The target is a flavin oxidoreductase from the Terrabacteria group.

Target sequence: MDEAALDVRELRNCFGRFATGVTVVTCAHEQGKHGFTANSFTSVSLDPPLVLVSVDRRTRALPFLKDNHFTINMLKEEQRSVAMHFAGKPETNPPFEWEGTRVKNSLAYIECEPWAEYDGGDHVLIVGKVKKFDYHDGVPLGFYSGNFSKVEPL

Starting nanobody sequence: QVQLVESGGGMVQPGGSLRLSCAASGFTFSKYDMHWVRRAPGKGPEWVSTIKYDGSSTSYADSVEGRFTISRDNAKNTLYLQMNSLKPEDTALYYCAKESLTIDILGIAYWGQGTQVTVSS

This is the structural model for those sequences.
């Protein structure tokens, strides 16, 4: 037996030591709007202006991210319910309002066109080229050790 | 086949208490983080509470912290939610949810059928 196998539960716990913000990635298609919660956001480059998210291959939105503009919505601490909505089975009565493809009242918005995709094992690395962005005052929603967390200045 | 069966819901007056249970089968319960999620009339799902697979950590939505307590009994494959000081705003269909083991936030893959909690005078 190969003893190189990692304990994936412990690996997930190890990853959780890296505190992050929380985003919802949204897009529009002919049948409506779609979105999913992610904390895999990474700024990649300023020239060209690129960002990245890691997307589970089972995500229903994935096919649409490859061919359509999409928005990364960075959430505020009071938007935990929005994060939960997009992390579960989205319902017809969401706990937020749309503004185009934006989740209204988010901390920041990054509107992207598709740039590239790369194999990430059970995920796909989706790279977007930034076309428009906005950001606002507020306190971010954090995620740490598998839990939503408050973020406080030192 | 993953099965999650919630029970213990009902009608209570404001200030009352209820204890919800969720019987789990079809998977190794002790290896998965578990959640309570609720859906109020006319609203989307709202995360309520999370407990780690080994019971080592719990977390709560701001709206319920201090009033609700999540727990699990891994020997009985059962998840619990003790709800105290109930408010009309807590009226909802309450779901037990199993998290997938994934790098994603909340990777909730499976839900039970829900148990109704109604808080009214």
């Amino acid at each position: 037996m190969d003893e190189a196998a990692l304990d994936v539960r412990e690996l997930r716990n190890c990853f959780g030591r890296f505190a992050t913000g929380v985003t919802v990635v949204t897009c529009a298609h002919e049948q409506g709007k779609h979105g999913f919660t992610a904390n895999s956001f990474t700024s990649v480059s300023l020239d060209p202006p690129l960002v990245l998210v890691s997307v589970d291959r089972r995500t229903r939105a994935l096919p649409f991210l490859k061919d359509n503009h999409f928005t990364i919505n960075m959430l505020k601490e009071e938007q935990r319910s929005v994060a939960m909505h997009f992390a579960g089975k989205p319902e017809t009565n969401p706990p937020f309002e749309w503004e185009g493809t934006r989740v209204k009242n988010s901390l920041a918005y990054i509107e992207c066109e598709p740039w590239a995709e790369y194999d990430g094992g059970d995920h796909v690395l989706i790279v977007g080229k930034v076309k428009k962005f906005d950001y606002h005052d507020g306190v971010p929603l954090g995620f740490y050790s598998g839990n939503f967390s408050k973020v406080e200045p030192l | 086949q993953v099965q999650l069966v919630e029970s213990g819901g009902g009608m209570v007056q404001p200030g009352g208490s209820l204890r919800l249970s969720c019987a789990a089968s079809g998977f190794t319960f002790s290896k998965y983080d578990m959640h309570w999620v609720r859906r109020a009339p006319g609203k989307g799902p709202e995360w309520v509470s999370t407990i780690k697979y080994d019971g080592s950590s719990t977390s709560y939505a701001d709206s319920v912290e201090g009033r609700f307590t999540i727990s699990r009994d891994n020997a009985k494959n059962t998840l619990y939610l003790q709800m105290n000081s109930l408010k009309p705003e807590d009226t909802a269909l309450y779901y037990c949810a199993k998290e997938s083991l994934t790098i994603d936030i909340l990777g909730i893959a499976y839900w039970g059928q829900g148990t109704q909690v109604t808080v009214s005078s």

All structures and binding outcomes here are computed predictions, not measurements.

## Trial 1: Y32L+Y53R+I103V

In the starting binder, Y32 in CDR1 grazes target R9, Y53 in CDR2 rests against R9 and hydrogen-bonds to target N13, and I103 in CDR3 contacts target F15 and H123. The predicted effect of replacing all three is strongly unfavorable.

No reliable pose emerges. An arginine beside target R9 could be repelled, but the substitutions cannot be judged separately. The starting design remains the current lead.

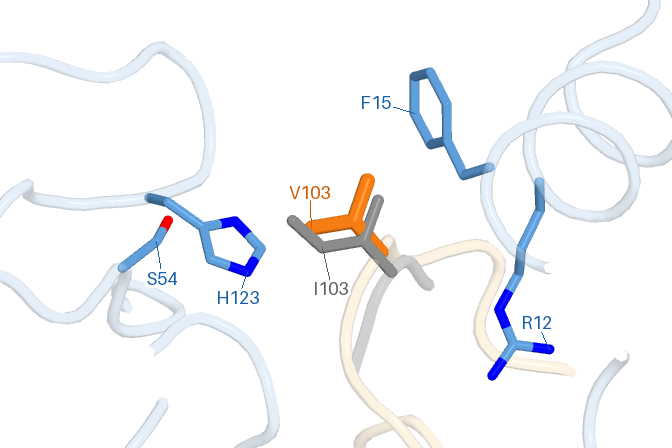
I103V near target R12, F15, S54 and H123, with the old side chain gray, the new one orange and target residues blue. Throughout, dashed lines are the polar contacts of just the one model drawn; the text follows the consensus of the predictions, so the two can differ.

## Trial 2: Y53Q+D104R+I105L

Binder Y53 changes along with two CDR3 residues. D104 hydrogen-bonds to target H123 but lies near the like-charged target D56, while I105 nestles among target V22, N39, F143 and F148. Relative to the current lead, the modelled association is much weaker.

The complex is too uncertain to interpret. Placing a positive charge near D56 sounds attractive, but it does not rescue this set.

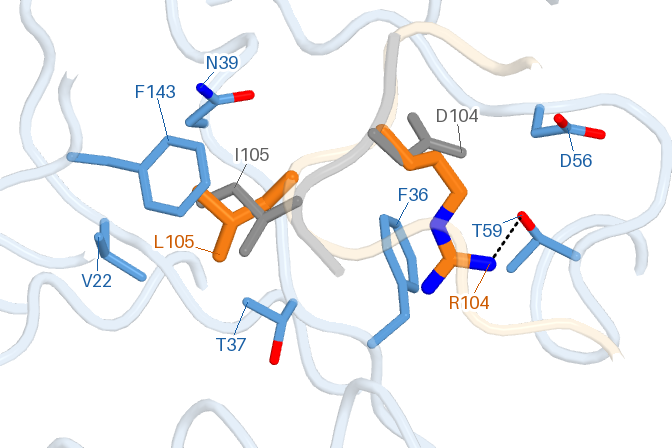
I105L and D104R with target V22, N39, D56 and F143.

## Trial 3: S57A+D104L

S57 in CDR2 only brushes target N147, and binder D104 supplies the hydrogen bond to target H123. Predicted affinity worsens.

A57 has no stable contact. L104 lies against target D56 and makes a backbone hydrogen bond to target R12, while binder L101 loses its packing there. Leucine removes the charge conflict, but a side chain unable to hydrogen-bond may suit this polar spot poorly.

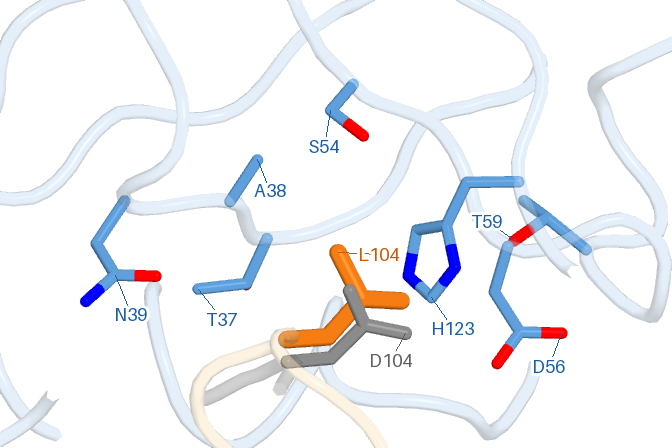
D104L among target N39, S54, D56 and H123.

## Trial 4: S100D+I105F

In CDR3, S100 skims target R58, and I105 occupies the largely hydrophobic patch around target V22, F143 and F148. The computed verdict on binding is unfavorable.

D100 forms a salt bridge with R58, and F105 reaches target T37 and A83 while leaving N39. Other contacts rearrange: binder E99 pairs with target R9, but binder L101 comes away from target V8 and R9. The larger ring may displace the loop, although D100 could also be responsible.

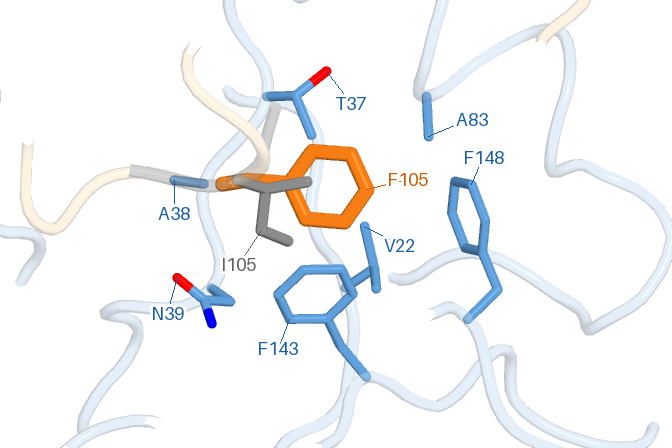
I105F with target V22, T37, A83, F143 and F148.

## Trial 5: I103H+D104Y

These CDR3 neighbors both meet target H123, I103 through packing and D104 through a hydrogen bond. The pair of substitutions greatly weakens the predicted association.

There is no trustworthy pose to inspect. Two adjacent rings may crowd this part of the site.

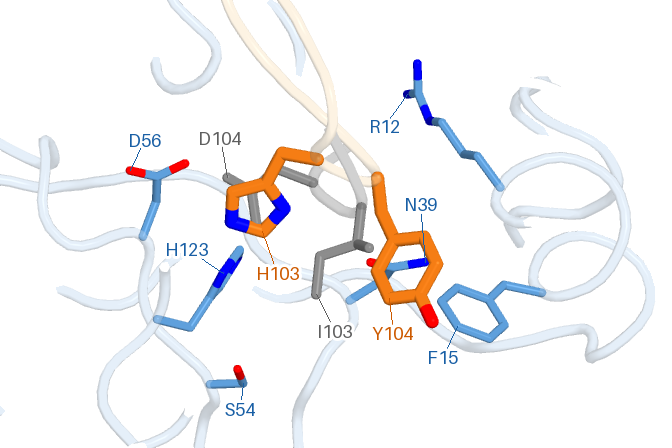
D104Y and I103H near target F15, D56 and H123.

## Trial 6: I103V+L106G

Both substitutions shrink CDR3 side chains: I103 touches target F15 and H123, and L106 touches target M84 and A87. Expected affinity improves, and this design becomes the current lead.

V103 keeps both partners, and G106 makes a backbone hydrogen bond to target K89. Binder H35 now meets K89, framework E46 meets target E91, and framework W47 bonds backbone to backbone with target P90. Removing the leucine plausibly lets this target segment settle closer, though neither substitution is tested alone. Valine's acceptance here also points to the other substitutions as the trouble in trial 1.

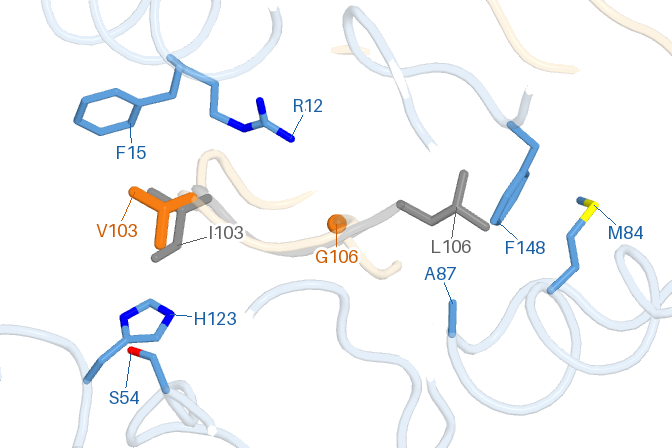
I103V and L106G with target F15, M84, A87 and H123.

## Trial 7: H35Q+D104Y

H35 in CDR1 leans on target K89, and binder D104 both touches and hydrogen-bonds to target H123. The prediction for binding is unfavorable.

Q35 scarcely reaches K89. Y104 lies against target S40, S54 and H123 without the hydrogen bond, while binder S100 gains one to target R58. The additions apparently do not repay the losses.

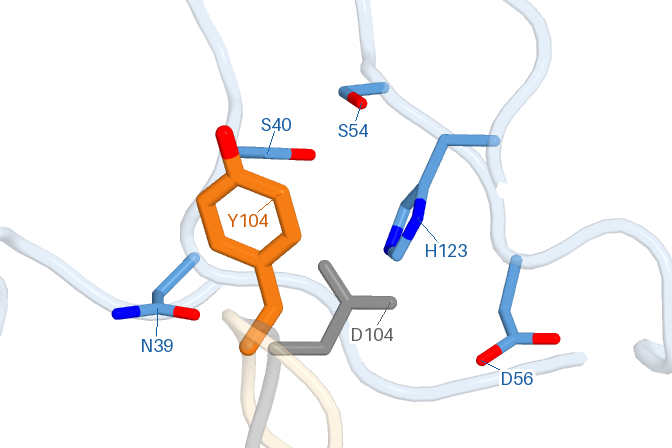
D104Y beside target S40, S54, D56 and H123.

## Trial 8: K52N+T102S+D104Y

K52 in CDR2 hydrogen-bonds to the backbone of target G146. In CDR3, the backbone of T102 bonds to target R12, and D104 sits at target H123. Compared with the current lead, the computed association is far weaker.

N52 has no lasting contact. S102 keeps the R12 bond and adds one to H123, while Y104 spreads over target N39, S40, S54 and H123. Losing lysine's long reach may compound a poor fit of tyrosine.

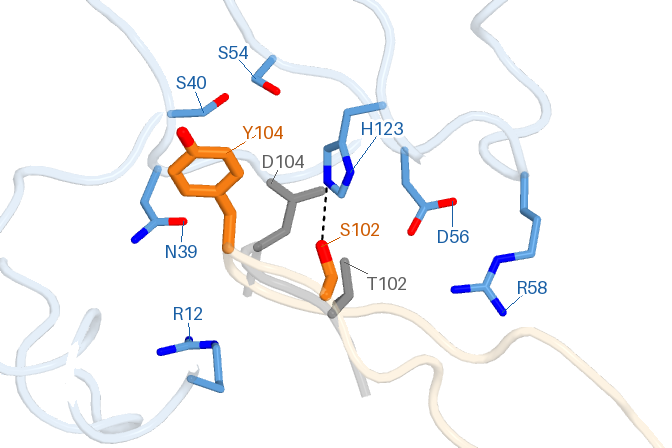
D104Y and T102S with target R12, N39, S40, S54 and H123.

## Trial 9: E99D+V103D+D104T

Within CDR3, E99 forms a salt bridge with target K89, V103 contacts target F15 and H123, and D104 bonds to H123. Predicted affinity falls sharply.

The binder cannot be placed with confidence. Burying a charge against F15 would probably be costly, and a shorter acid at 99 might struggle to reach K89.

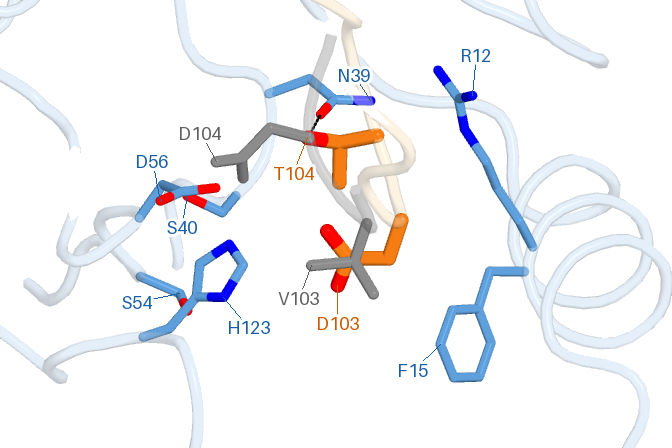
D104T and V103D near target F15, D56 and H123.

## Trial 10: H35F+V103G

Binder H35 contacts target K89, while binder V103 provides a small nonpolar surface for target F15 and H123. The modelled effect on binding is very unfavorable.

The pose moves. F35 finds no steady partner, and G103 makes only a backbone hydrogen bond to target R12. Binder E99 abandons K89 for target R9 and R12, and binder E46 and K52 lose their contacts. One or both replaced side chains likely help hold the binder in register.

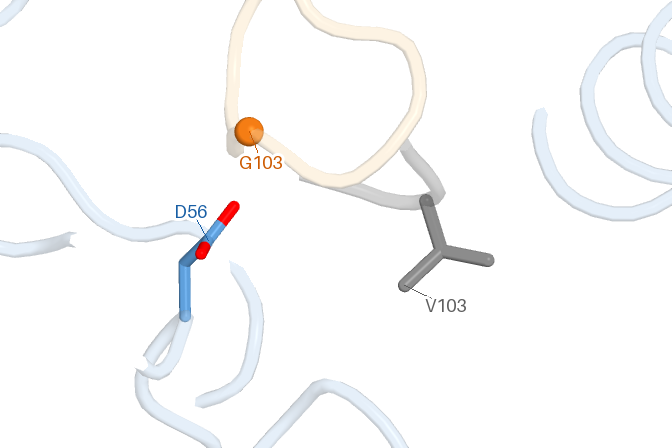
V103G near target D56, with the old binder laid onto the new pose.

## Trial 11: K31Y+T102S+D104N

K31 in CDR1 and T102 in CDR3 make backbone hydrogen bonds to target R9 and R12, respectively. Binder D104 still lies near the acidic target D56. Relative to the current lead, the predicted association strengthens, and all three substitutions are carried forward.

Both backbone bonds survive. Y31 adds packing against target V8 and R9 and a hydrogen bond to target D7, and S102 bonds to D56. N104 touches target A38 and hydrogen-bonds to the target backbone at N39, S40 and S54, as well as to the S40 and H123 side chains.

Asparagine keeps aspartate's size, drops its charge and can donate hydrogen bonds. That may explain why it fits where arginine, leucine, tyrosine and threonine appear only in losing designs, although the gain belongs to the three substitutions together.

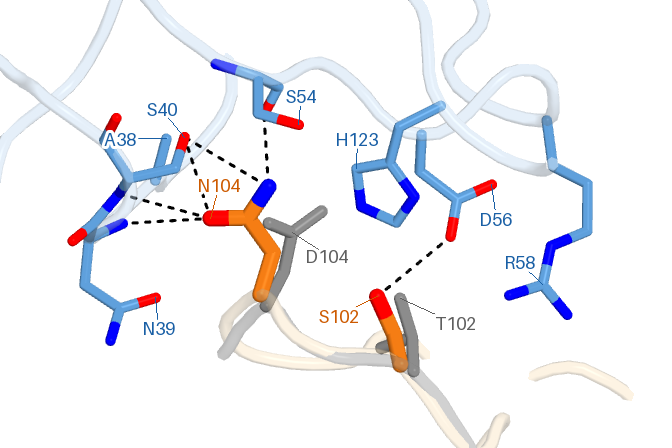
D104N and T102S among target A38, N39, S40, S54, D56 and H123.

## Trial 12: Y53P+S100A+G106F

Binder Y53 engages target R9 and N13. In CDR3, S100 grazes target R58, and G106 now only brushes target A87 and K89. Computed affinity drops steeply.

P53 loses the tyrosine's contacts, and binder Y31 loses its bond to target D7. A100 stays marginal, while F106 lies against target D56, R58 and T59. The loosened hold around R9 is a likely cost, and proline may also distort CDR2.

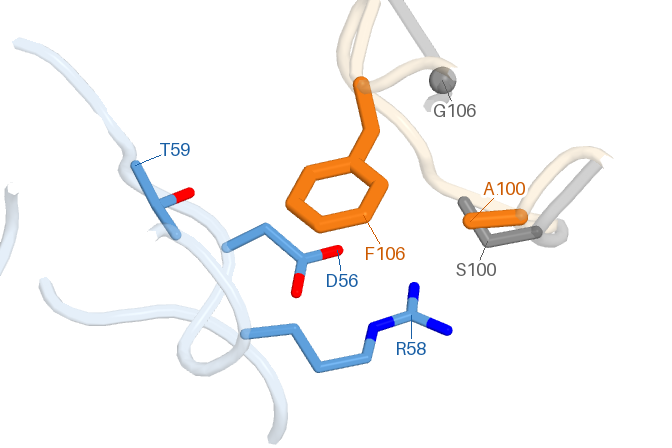
G106F and S100A with target D56, R58 and T59.

## Trial 13: Y53F+S102G

This pair removes hydroxyls from binder Y53, which bonds to target N13, and binder S102, which bonds to target D56 and, through its backbone, target R12. The predicted effect is strongly unfavorable.

No dependable pose is available to explain it. Lost hydrogen bonds or a floppier CDR3 could each contribute.

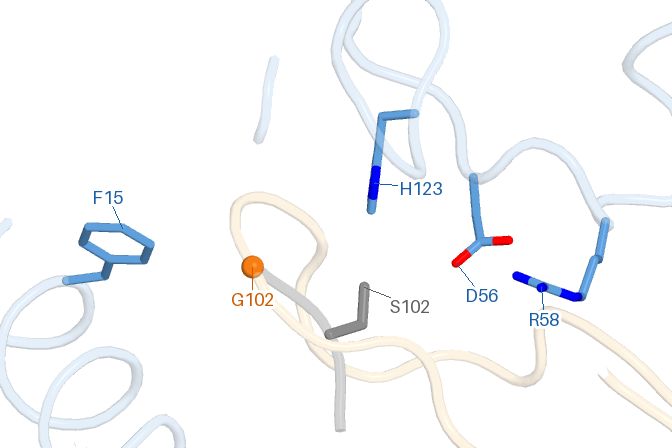
S102G near target F15, D56, R58 and H123.

## Trial 14: Y31K+G106R

Binder Y31 contacts target D7, V8 and R9, whereas binder G106 hardly meets the target. Against the current lead, the modelled association weakens.

K31 forms a salt bridge with D7 and stays on R9 but leaves V8. R106 pairs with target D56 while approaching the like-charged target R58. Binder S100 and L101 gain hydrogen bonds to R58, and binder N104 loses its bond to target H123. Repulsion and lost aromatic packing may outweigh the new salt bridges.

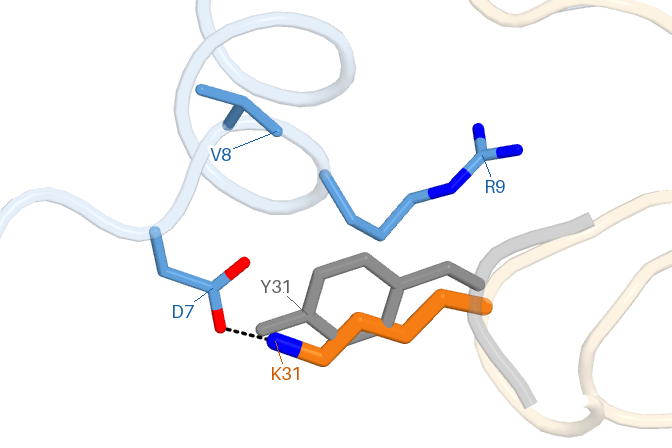
Y31K beside target D7, V8 and R9.

## Trial 15: H35D+G107S

H35 in CDR1 rests against target K89, and G107 in CDR3 is at the edge of contact with target A87. Predicted affinity improves, and both substitutions are kept.

D35 forms a salt bridge with K89, and S107 settles against A87. The bonds from binder S102 to target D56 and from binder N104 to target H123 disappear. Charge pairing, which neither glutamine nor phenylalanine offers at 35, is a plausible reason for the gain, though S107 may share the credit.

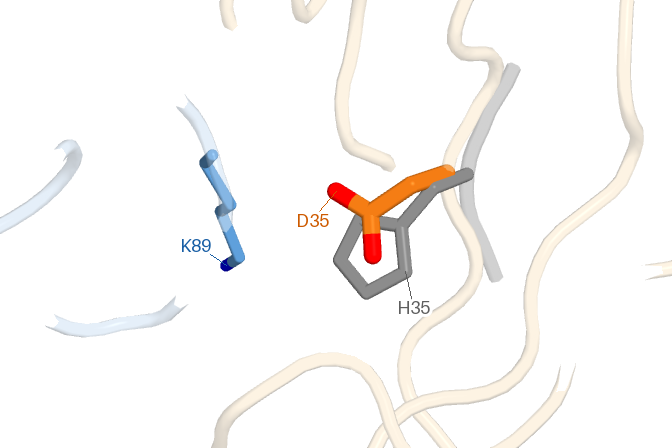
H35D beside target K89.

## What the target wants

The best design comes from trial 15. It carries K31Y+H35D+T102S+I103V+D104N+L106G+G107S and has a confidently modelled interface, with predicted binding far better than at the start.

Final sequence: QVQLVESGGGMVQPGGSLRLSCAASGFTFSYYDMDWVRRAPGKGPEWVSTIKYDGSSTSYADSVEGRFTISRDNAKNTLYLQMNSLKPEDTALYYCAKESLSVNIGSIAYWGQGTQVTVSS

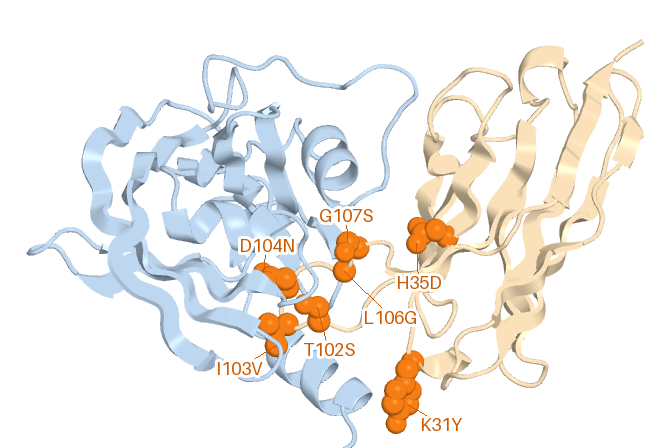
The final complex, with the target pale blue, the binder pale orange and side chains that differ from the start as orange spheres.

The predictions favor a CDR3 that matches nonpolar and polar patches closely. Binder L101 covers target V8, R9 and R12, a small aliphatic residue at 103 meets target F15 and H123, and I105 sits among target V22, F143 and F148. Between them, the favored choices are a small hydroxyl side chain at 102 and asparagine at 104, facing the target backbone around N39 and S40. Glycine at 106 and serine at 107 keep the next stretch compact.

On one flank, the predictions favor tyrosines at binder 31 and 53 around target R9. On the other, they favor acids at binder 35 and 99 around target K89, supported by framework W47. Binder K52 adds a long hydrogen-bond donor for target G146.

The designs that fare worse replace Y53, put a ring, a charge or glycine at 103, or add bulk at 104, 105 or 106. Since every trial combines substitutions, these preferences are inferences. Across them, a new salt bridge is no guarantee of better predicted binding, particularly when existing packing is lost.